Student: The target is an ACT domain-containing protein from Phycisphaerae: MSALPPETGLGFTPPVVRQLSVFLENKVGRLHDMLDVFQREPGLELCALSVLEASEHSVVRLISTNIKLASDLLKEDGWAFTATDLLVVRLQPGQTIEGLCLALLSVELNLRFAYPLMAGRVNEATMAISVDDHVFAGQVLRRRGFDLLGEADLVPPPGS

The starting minibinder is: NKEKLKRIVELLEKELEFRQELKEKYGGSKYASAVAGFDADPDEAIKNLAYYIKLLKEILKER

Predicted structure:
């Protein structure tokens, strides 16, 4: 007999947040030039910024307010980027990244990457995570007591 | 805008802190590699991120 399938949520569709992945040559001047879109444009505020550097290029992962406008402006300026939907998890006291990984592994899902957001109150650990099947992953995580956030829950930094 | 550049530096400092804590707490763990994403070398990633922060802070000082 095959293994039983993991439990699924009863019609729950987890909220997702859209991330952009911008591809840059490995030069810090390029990072500054790309980020200028967010510096000059009112209404765009970065909530997360994660830089993954490889030998010949960098991938800048970002989350911002008004992601559609951000996409349009990056496209207009000629930046190469892709978009993907990912989960945002607010870790409650006593929850850890290890616990999150174990919850996903228990149903044969793998965390591809994660990075923090700057969008909460003091002592809130809010993380962006990428998984293979974010709908199923979100259902599993909600069942395990993790708090999932959507784009409406993203707040601008204080003192903007 | 100088205020927004300070915000960017803060975001990168938060990412640096996260990567440093991840390495300290989970170094050698398969979860650390998975969470860090496509970083071939966590030490190199931390070094490069610190360098970006340094350069952006210099831009903030020059105006």
């Amino acid at each position: 007999m095959s293994a039983l399938p993991p439990e699924t949520g009863l019609g729950f569709t987890p909220p997702v947040v859209r991330q952009l992945s911008v591809f840059l040559e490995n030069k810090v001047g390029r990072l500054h030039d790309m980020l200028d879109v967010f510096q000059r444009e009112p209404g765009l505020e970065l909530c997360a910024l994660s830089v993954l550097e490889a030998s010949e290029h960098s991938v800048v992962r970002l989350i911002s307010t008004n992601i559609k406008l951000a996409s349009d402006l990056l496209k207009e300026d000629g930046w190469a980027f892709t978009a993907t939907d990912l989960l945002v998890v607010r870790l409650q006291p006593g929850q850890t990244i290890e616990g999150l990984c174990l919850a996903l592994l228990s149903v044969e899902l793998n965390l591809r990457f994660a990075y923090p957001l700057m969008a909460g109150r003091v002592n809130e650990a809010t993380m962006a995570i990428s998984v293979d099947d974010h709908v199923f992953a979100g259902q599993v995580l909600r069942r395990r007591g993790f708090d999932l956030l959507g784009e409406a829950d993203l707040v601008p930094p204080p003192g903007s | 805008n100088k205020e927004k550049l300070k915000r960017i530096v803060e975001l990168l400092e938060k990412e640096l802190e996260f990567r440093q804590e991840l390495k300290e707490k989970y170094g050698g763990s398969k979860y650390a590699s998975a969470v860090a994403g496509f970083d071939a070398d966590p030490d190199e990633a931390i070094k490069n991120l610190a360098y970006y922060i340094k350069l952006l802070k210099e831009i903030l000082k020059e105006r």

Tutor: Every structure and binding outcome here is a computed prediction, not a measurement.

Student: What's the binding outcome of A36M/F38W/Y52I in the binder?

Tutor: No meaningful shift is predicted, so the start remains our template. I52 keeps the tyrosine's contact with target L31 but loses V28, V51 and a hydrogen bond to E53. Neither other position steadily touches the target.

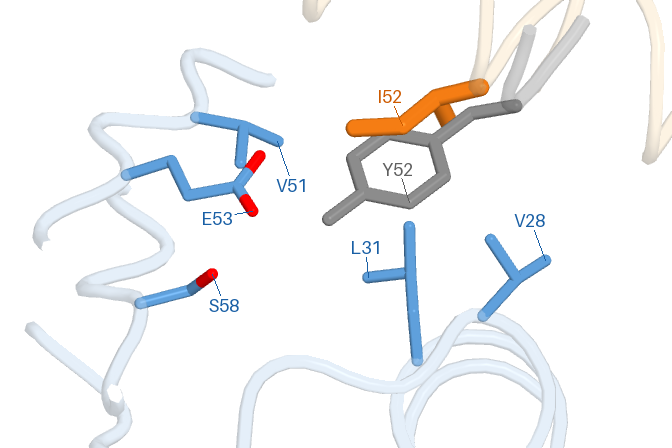
Y52I near target V28, L31, V51 and E53, with the old side chain gray, the new orange and target residues blue. The close-ups each come from a single predicted structure, whose polar contacts are dashed; some don't hold up in repeat predictions, and the text doesn't count them.

Student: Is R7K/L11I/E15L tolerated without loss of affinity?

Tutor: Yes, predicted affinity is about unchanged, and the template stays. K7 gains a salt bridge to target E45, I11 keeps the leucine's contacts, and L15 loses the hydrogen bond to target S50.

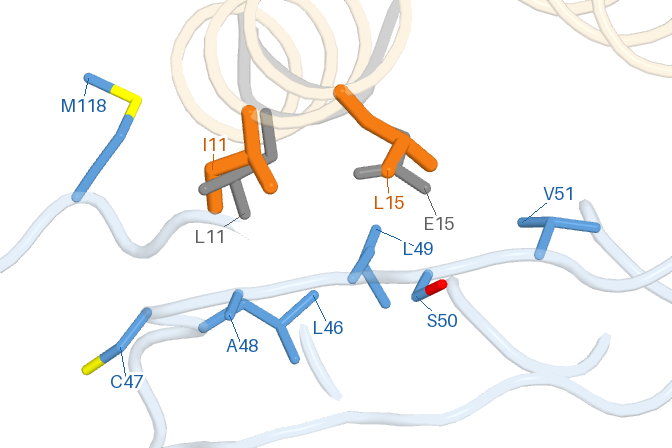
L11I/E15L beside target L46, L49, S50 and M118.

Student: Is E3D/R7F/D39E likely to hurt the interaction?

Tutor: No, it is predicted to stay similar. F7 and E39 settle against target M118 and L52 respectively, previously only grazed, while D3 makes no steady contact. The template stands.

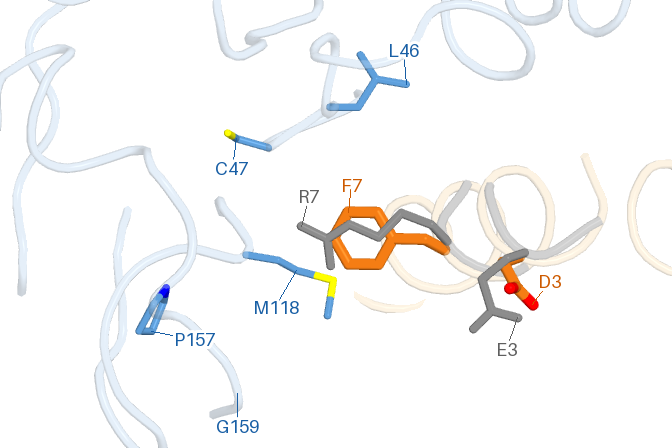
E3D/R7F near target L46, M118 and P157.

Student: How does N1M/R7E/F18Y affect the favourability of binding?

Tutor: It is predicted to go down, so the mutant is dropped. It cannot be placed reliably, leaving the cause uncertain. The added hydroxyl may suit F18's hydrophobic site, around target I97, P116 and M127, poorly.

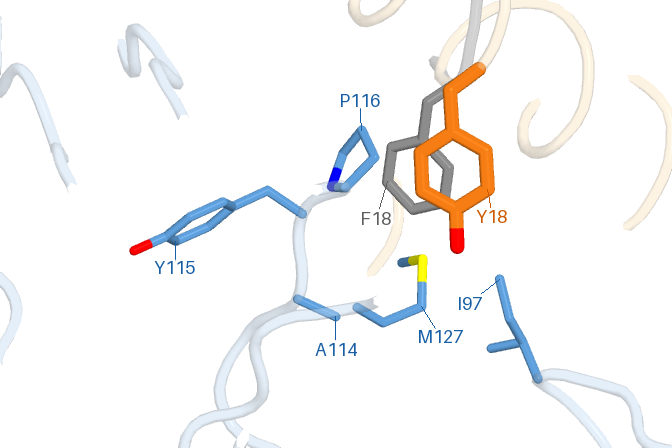
F18Y laid onto the template's pose, among target I97, A114, Y115, P116 and M127.

Student: What's the outcome of E15D?

Tutor: A predicted improvement, making this the template. The shorter acid keeps its hydrogen bond to target S50, and binder F38 gains contact with target F113. Perhaps the shorter reach lets the binder seat better.

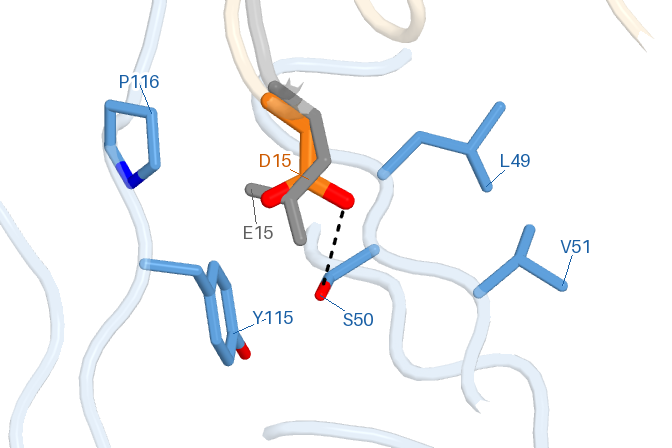
E15D beside target S50, Y115 and P116.

Student: Is E3R tolerated?

Tutor: Yes, with predicted affinity essentially unchanged. Position 3 gains a salt bridge to target E45, but the template stays.

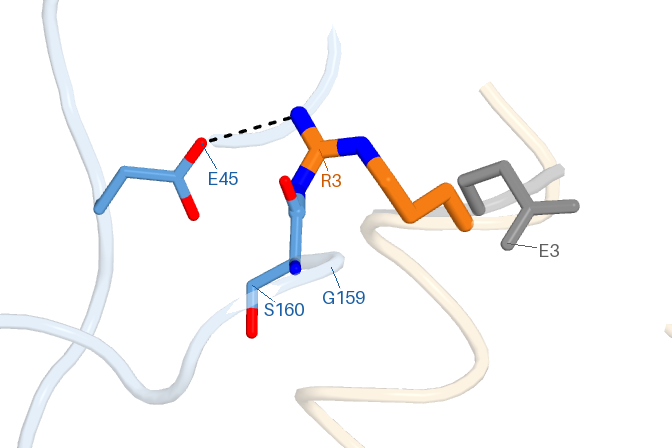
E3R near target E45.

Student: Is K4I likely to hurt?

Tutor: No, modelled binding stays similar, and it isn't adopted. The lysine's hydrogen bonds to the target backbone at F38, E41 and L44 give way to packing against L35, which may compensate.

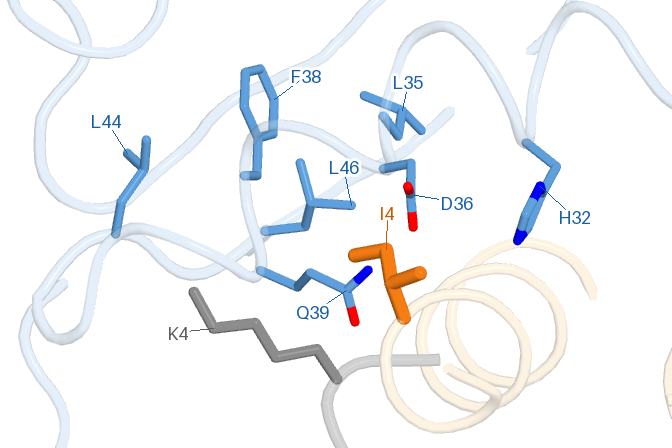
K4I near target L35, F38, Q39 and L44.

Student: How does I8A/L11I/F38D affect favourability?

Tutor: It goes up in the prediction, giving a new template. In the first helix, A8 retains only target L35, while I11 keeps the leucine's partners. Loop residue D38 gives up target L52, R61 and F113, and binder R19 gains a hydrogen bond to target A114's backbone. No single mutation can take the credit.

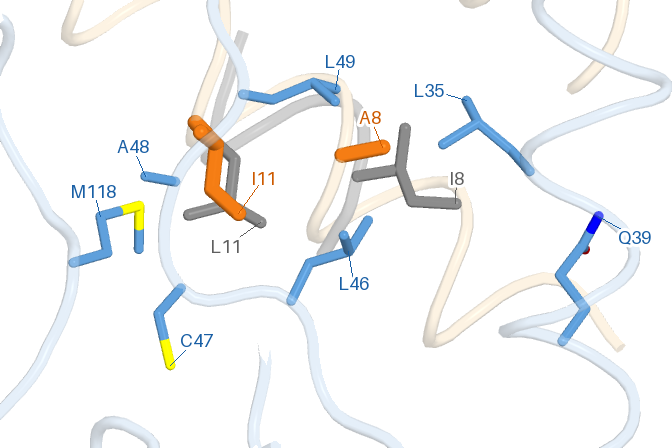
I8A/L11I near target L35, L46, L49 and M118.

Student: What's the outcome of L12W/K14M/A34Y?

Tutor: A reduction in predicted binding, so the template stays. W12 adds target L31 and V51 to L49, M14 keeps the lysine's partners, and Y34 reaches target L105. These contacts don't explain the decline.

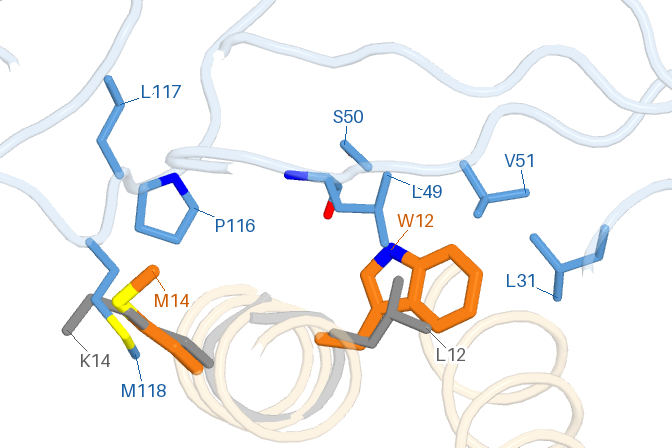
L12W/K14M near target L31, L49, V51 and P116.

Student: Is E3R/R7Y/A34I tolerated?

Tutor: Yes, predicted affinity holds level, as does the template. R3 pairs with target E45 and I34 meets target C101. Possibly offsetting this, binder positions 7 and 35 lose hydrogen bonds to the target backbone at L46 and A114 respectively.

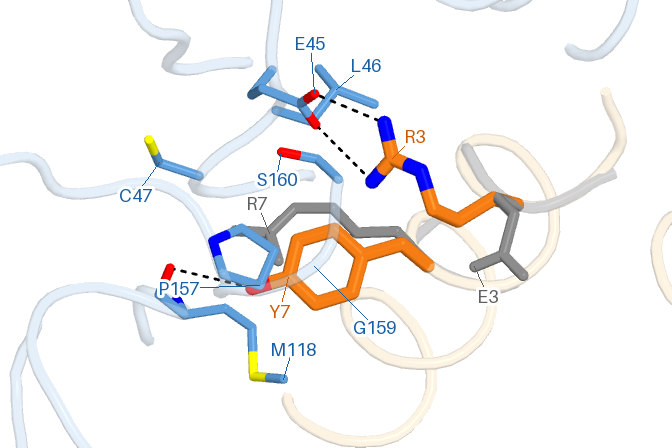
E3R/R7Y near target E45, L46, M118 and P157.

Student: Is R7Y/Y26N/Y31D likely to hurt?

Tutor: Yes, weaker binding is predicted, and it is discarded. Binder Y26 and Y31 together cover target I97, E98 and C101, whereas their replacements make no steady contact. Lost packing and an acid near target E98 are plausible causes.

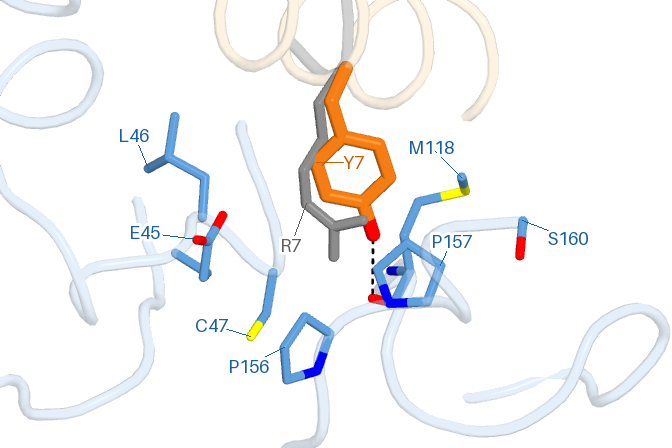
R7Y near target L46, M118 and P157.

Student: How does K2N/E3R/A34I affect favourability?

Tutor: It is predicted to rise, and this becomes the template. N2 only brushes target Q39, R3 pairs with target E45, and second-helix I34 rests on target L111, which alanine hardly reaches. Unlike E3R/R7Y/A34I, this mutant keeps R7 and changes K2; either could matter.

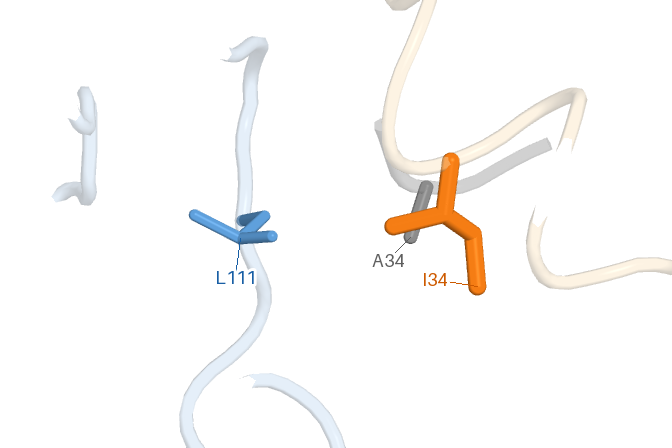
A34I beside target L111.

Student: What's the outcome of Y31I?

Tutor: No meaningful predicted shift, so the template is kept. Position 31 trades target C101 and L102 for E98 on the same helix, suggesting that the ring is dispensable.

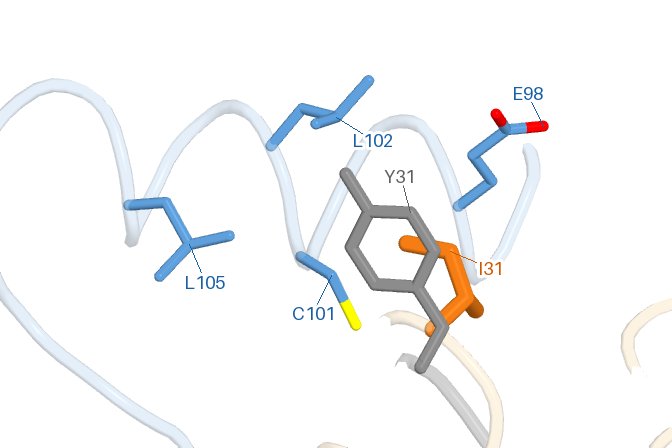
Y31I near target E98, C101 and L102.

Student: Is R7K/Y31N/I34A tolerated?

Tutor: No, predicted affinity falls, and it is set aside. K7 loses the arginine's links to target E45 and M118, N31 leaves target C101 and L102, and A34 scarcely reaches target L111. Any of these losses could contribute.

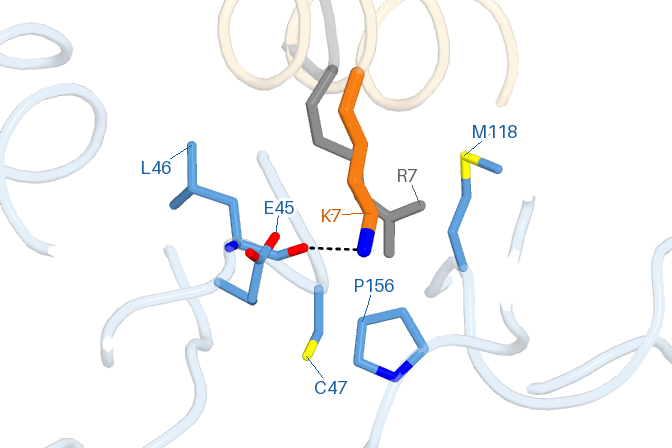
R7K near target E45, L46 and M118.

Student: Is L12N/L55T/R63H likely to hurt?

Tutor: Yes, predicted binding is far worse, so the template stays. There, L12 touches target L49, L55 touches target V28, and R63 pairs with target D36. The mutant has no reliable placement, but making two leucines polar could disturb both interface and fold.

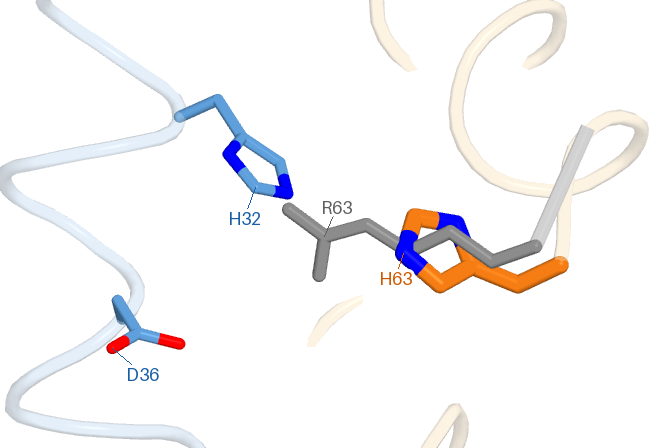
R63H near target H32 and D36.

Student: How does K4I/K14H/Y31I affect favourability?

Tutor: It goes up in the model, and this becomes the template. I4 adds hydrophobic contact with target L35 and L46, while binder R3 takes over the lysine's hydrogen bonds to the target backbone. H14 keeps target P116 and M118 but loses L117, and I31 meets target E98 and C101. K4I and Y31I each change little alone, so K14H or the combination may be responsible.

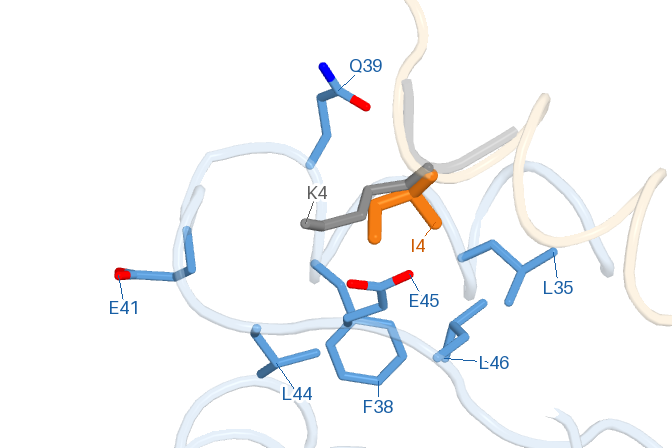
K4I among target L35, F38, Q39 and L46.

Student: What's the outcome of N1T/N2E/V35F?

Tutor: A predicted reduction, leaving the template in place. The first two positions remain near target Q39, while F35 adds target C101, A114 and M127 to valine's I97. The ring may crowd this site, though the contacts don't establish a cause.

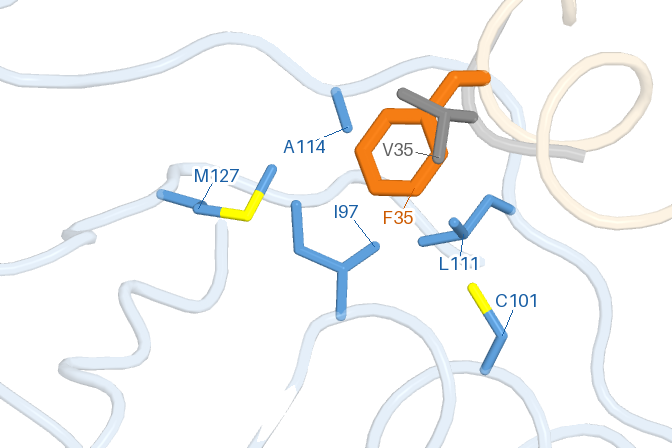
V35F among target I97, C101, A114 and M127.

Student: Is L5F/Y52K/L56W tolerated?

Tutor: No, predicted affinity drops sharply, and it isn't kept. F5 loses target L35. In the third helix, K52 loses target V28 and the hydrogen bond to E53, while W56 trades target H32 for L35. The earlier Y52I mutant loses those tyrosine contacts harmlessly, so the new charge or the bulkier rings may matter more.

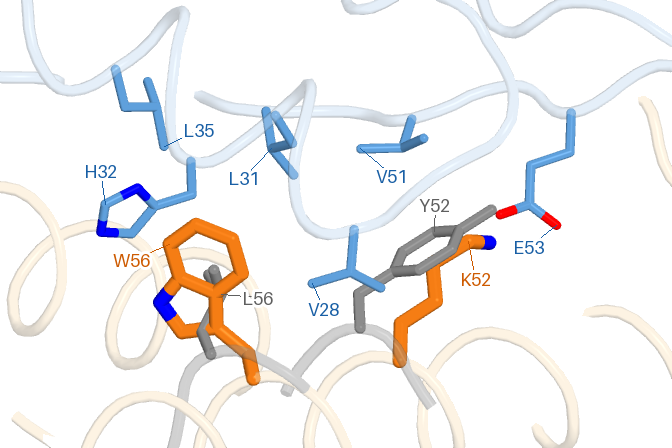
Y52K/L56W near target V28, L31, H32, L35 and E53.

Student: Which design is best overall?

Tutor: The template carrying K2N/E3R/K4I/I8A/L11I/K14H/E15D/Y31I/A34I/F38D, which has a confidently modelled interface and is predicted to bind far better than the start: NNRILKRAVEILEHDLEFRQELKEKYGGSKIASIVAGDDADPDEAIKNLAYYIKLLKEILKER

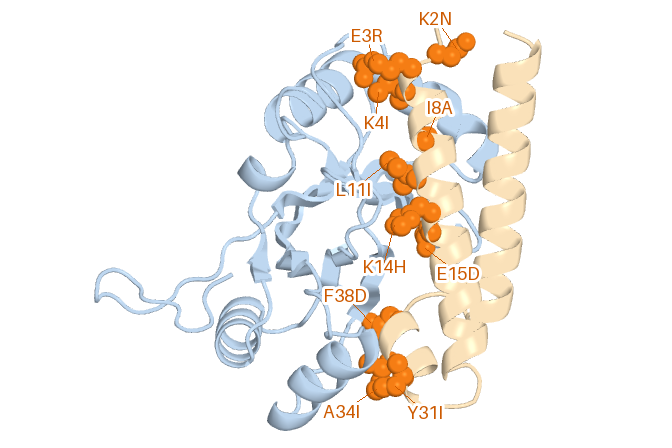
The final complex, with the target pale blue, the binder pale orange and side chains that differ from the start as orange spheres.

Student: What does this target want from a binder?

Tutor: The predictions favour a hydrophobic face on the first helix: I4, L5, I11 and L12 across target L35, L46, L49 and M118, with F18 against target P116 and M127. From the second helix, aliphatic I31, I34 and V35 cover target I97, C101, L105 and L111. From the third, Y52 and L56 meet target V28, L31 and V51.

Around these, the favoured design has a short acid at 15, histidine at 14, and arginines at 3, 7, 19 and 63 reaching the target's backbone or its acids E45 and D36.

The predictions lean against small polar residues at 31, polar replacements at 12 and 55, and larger rings at 5, 12, 18, 35 and 56, although these warnings all come from combined mutations. Extra contacts alone don't ensure better predicted binding.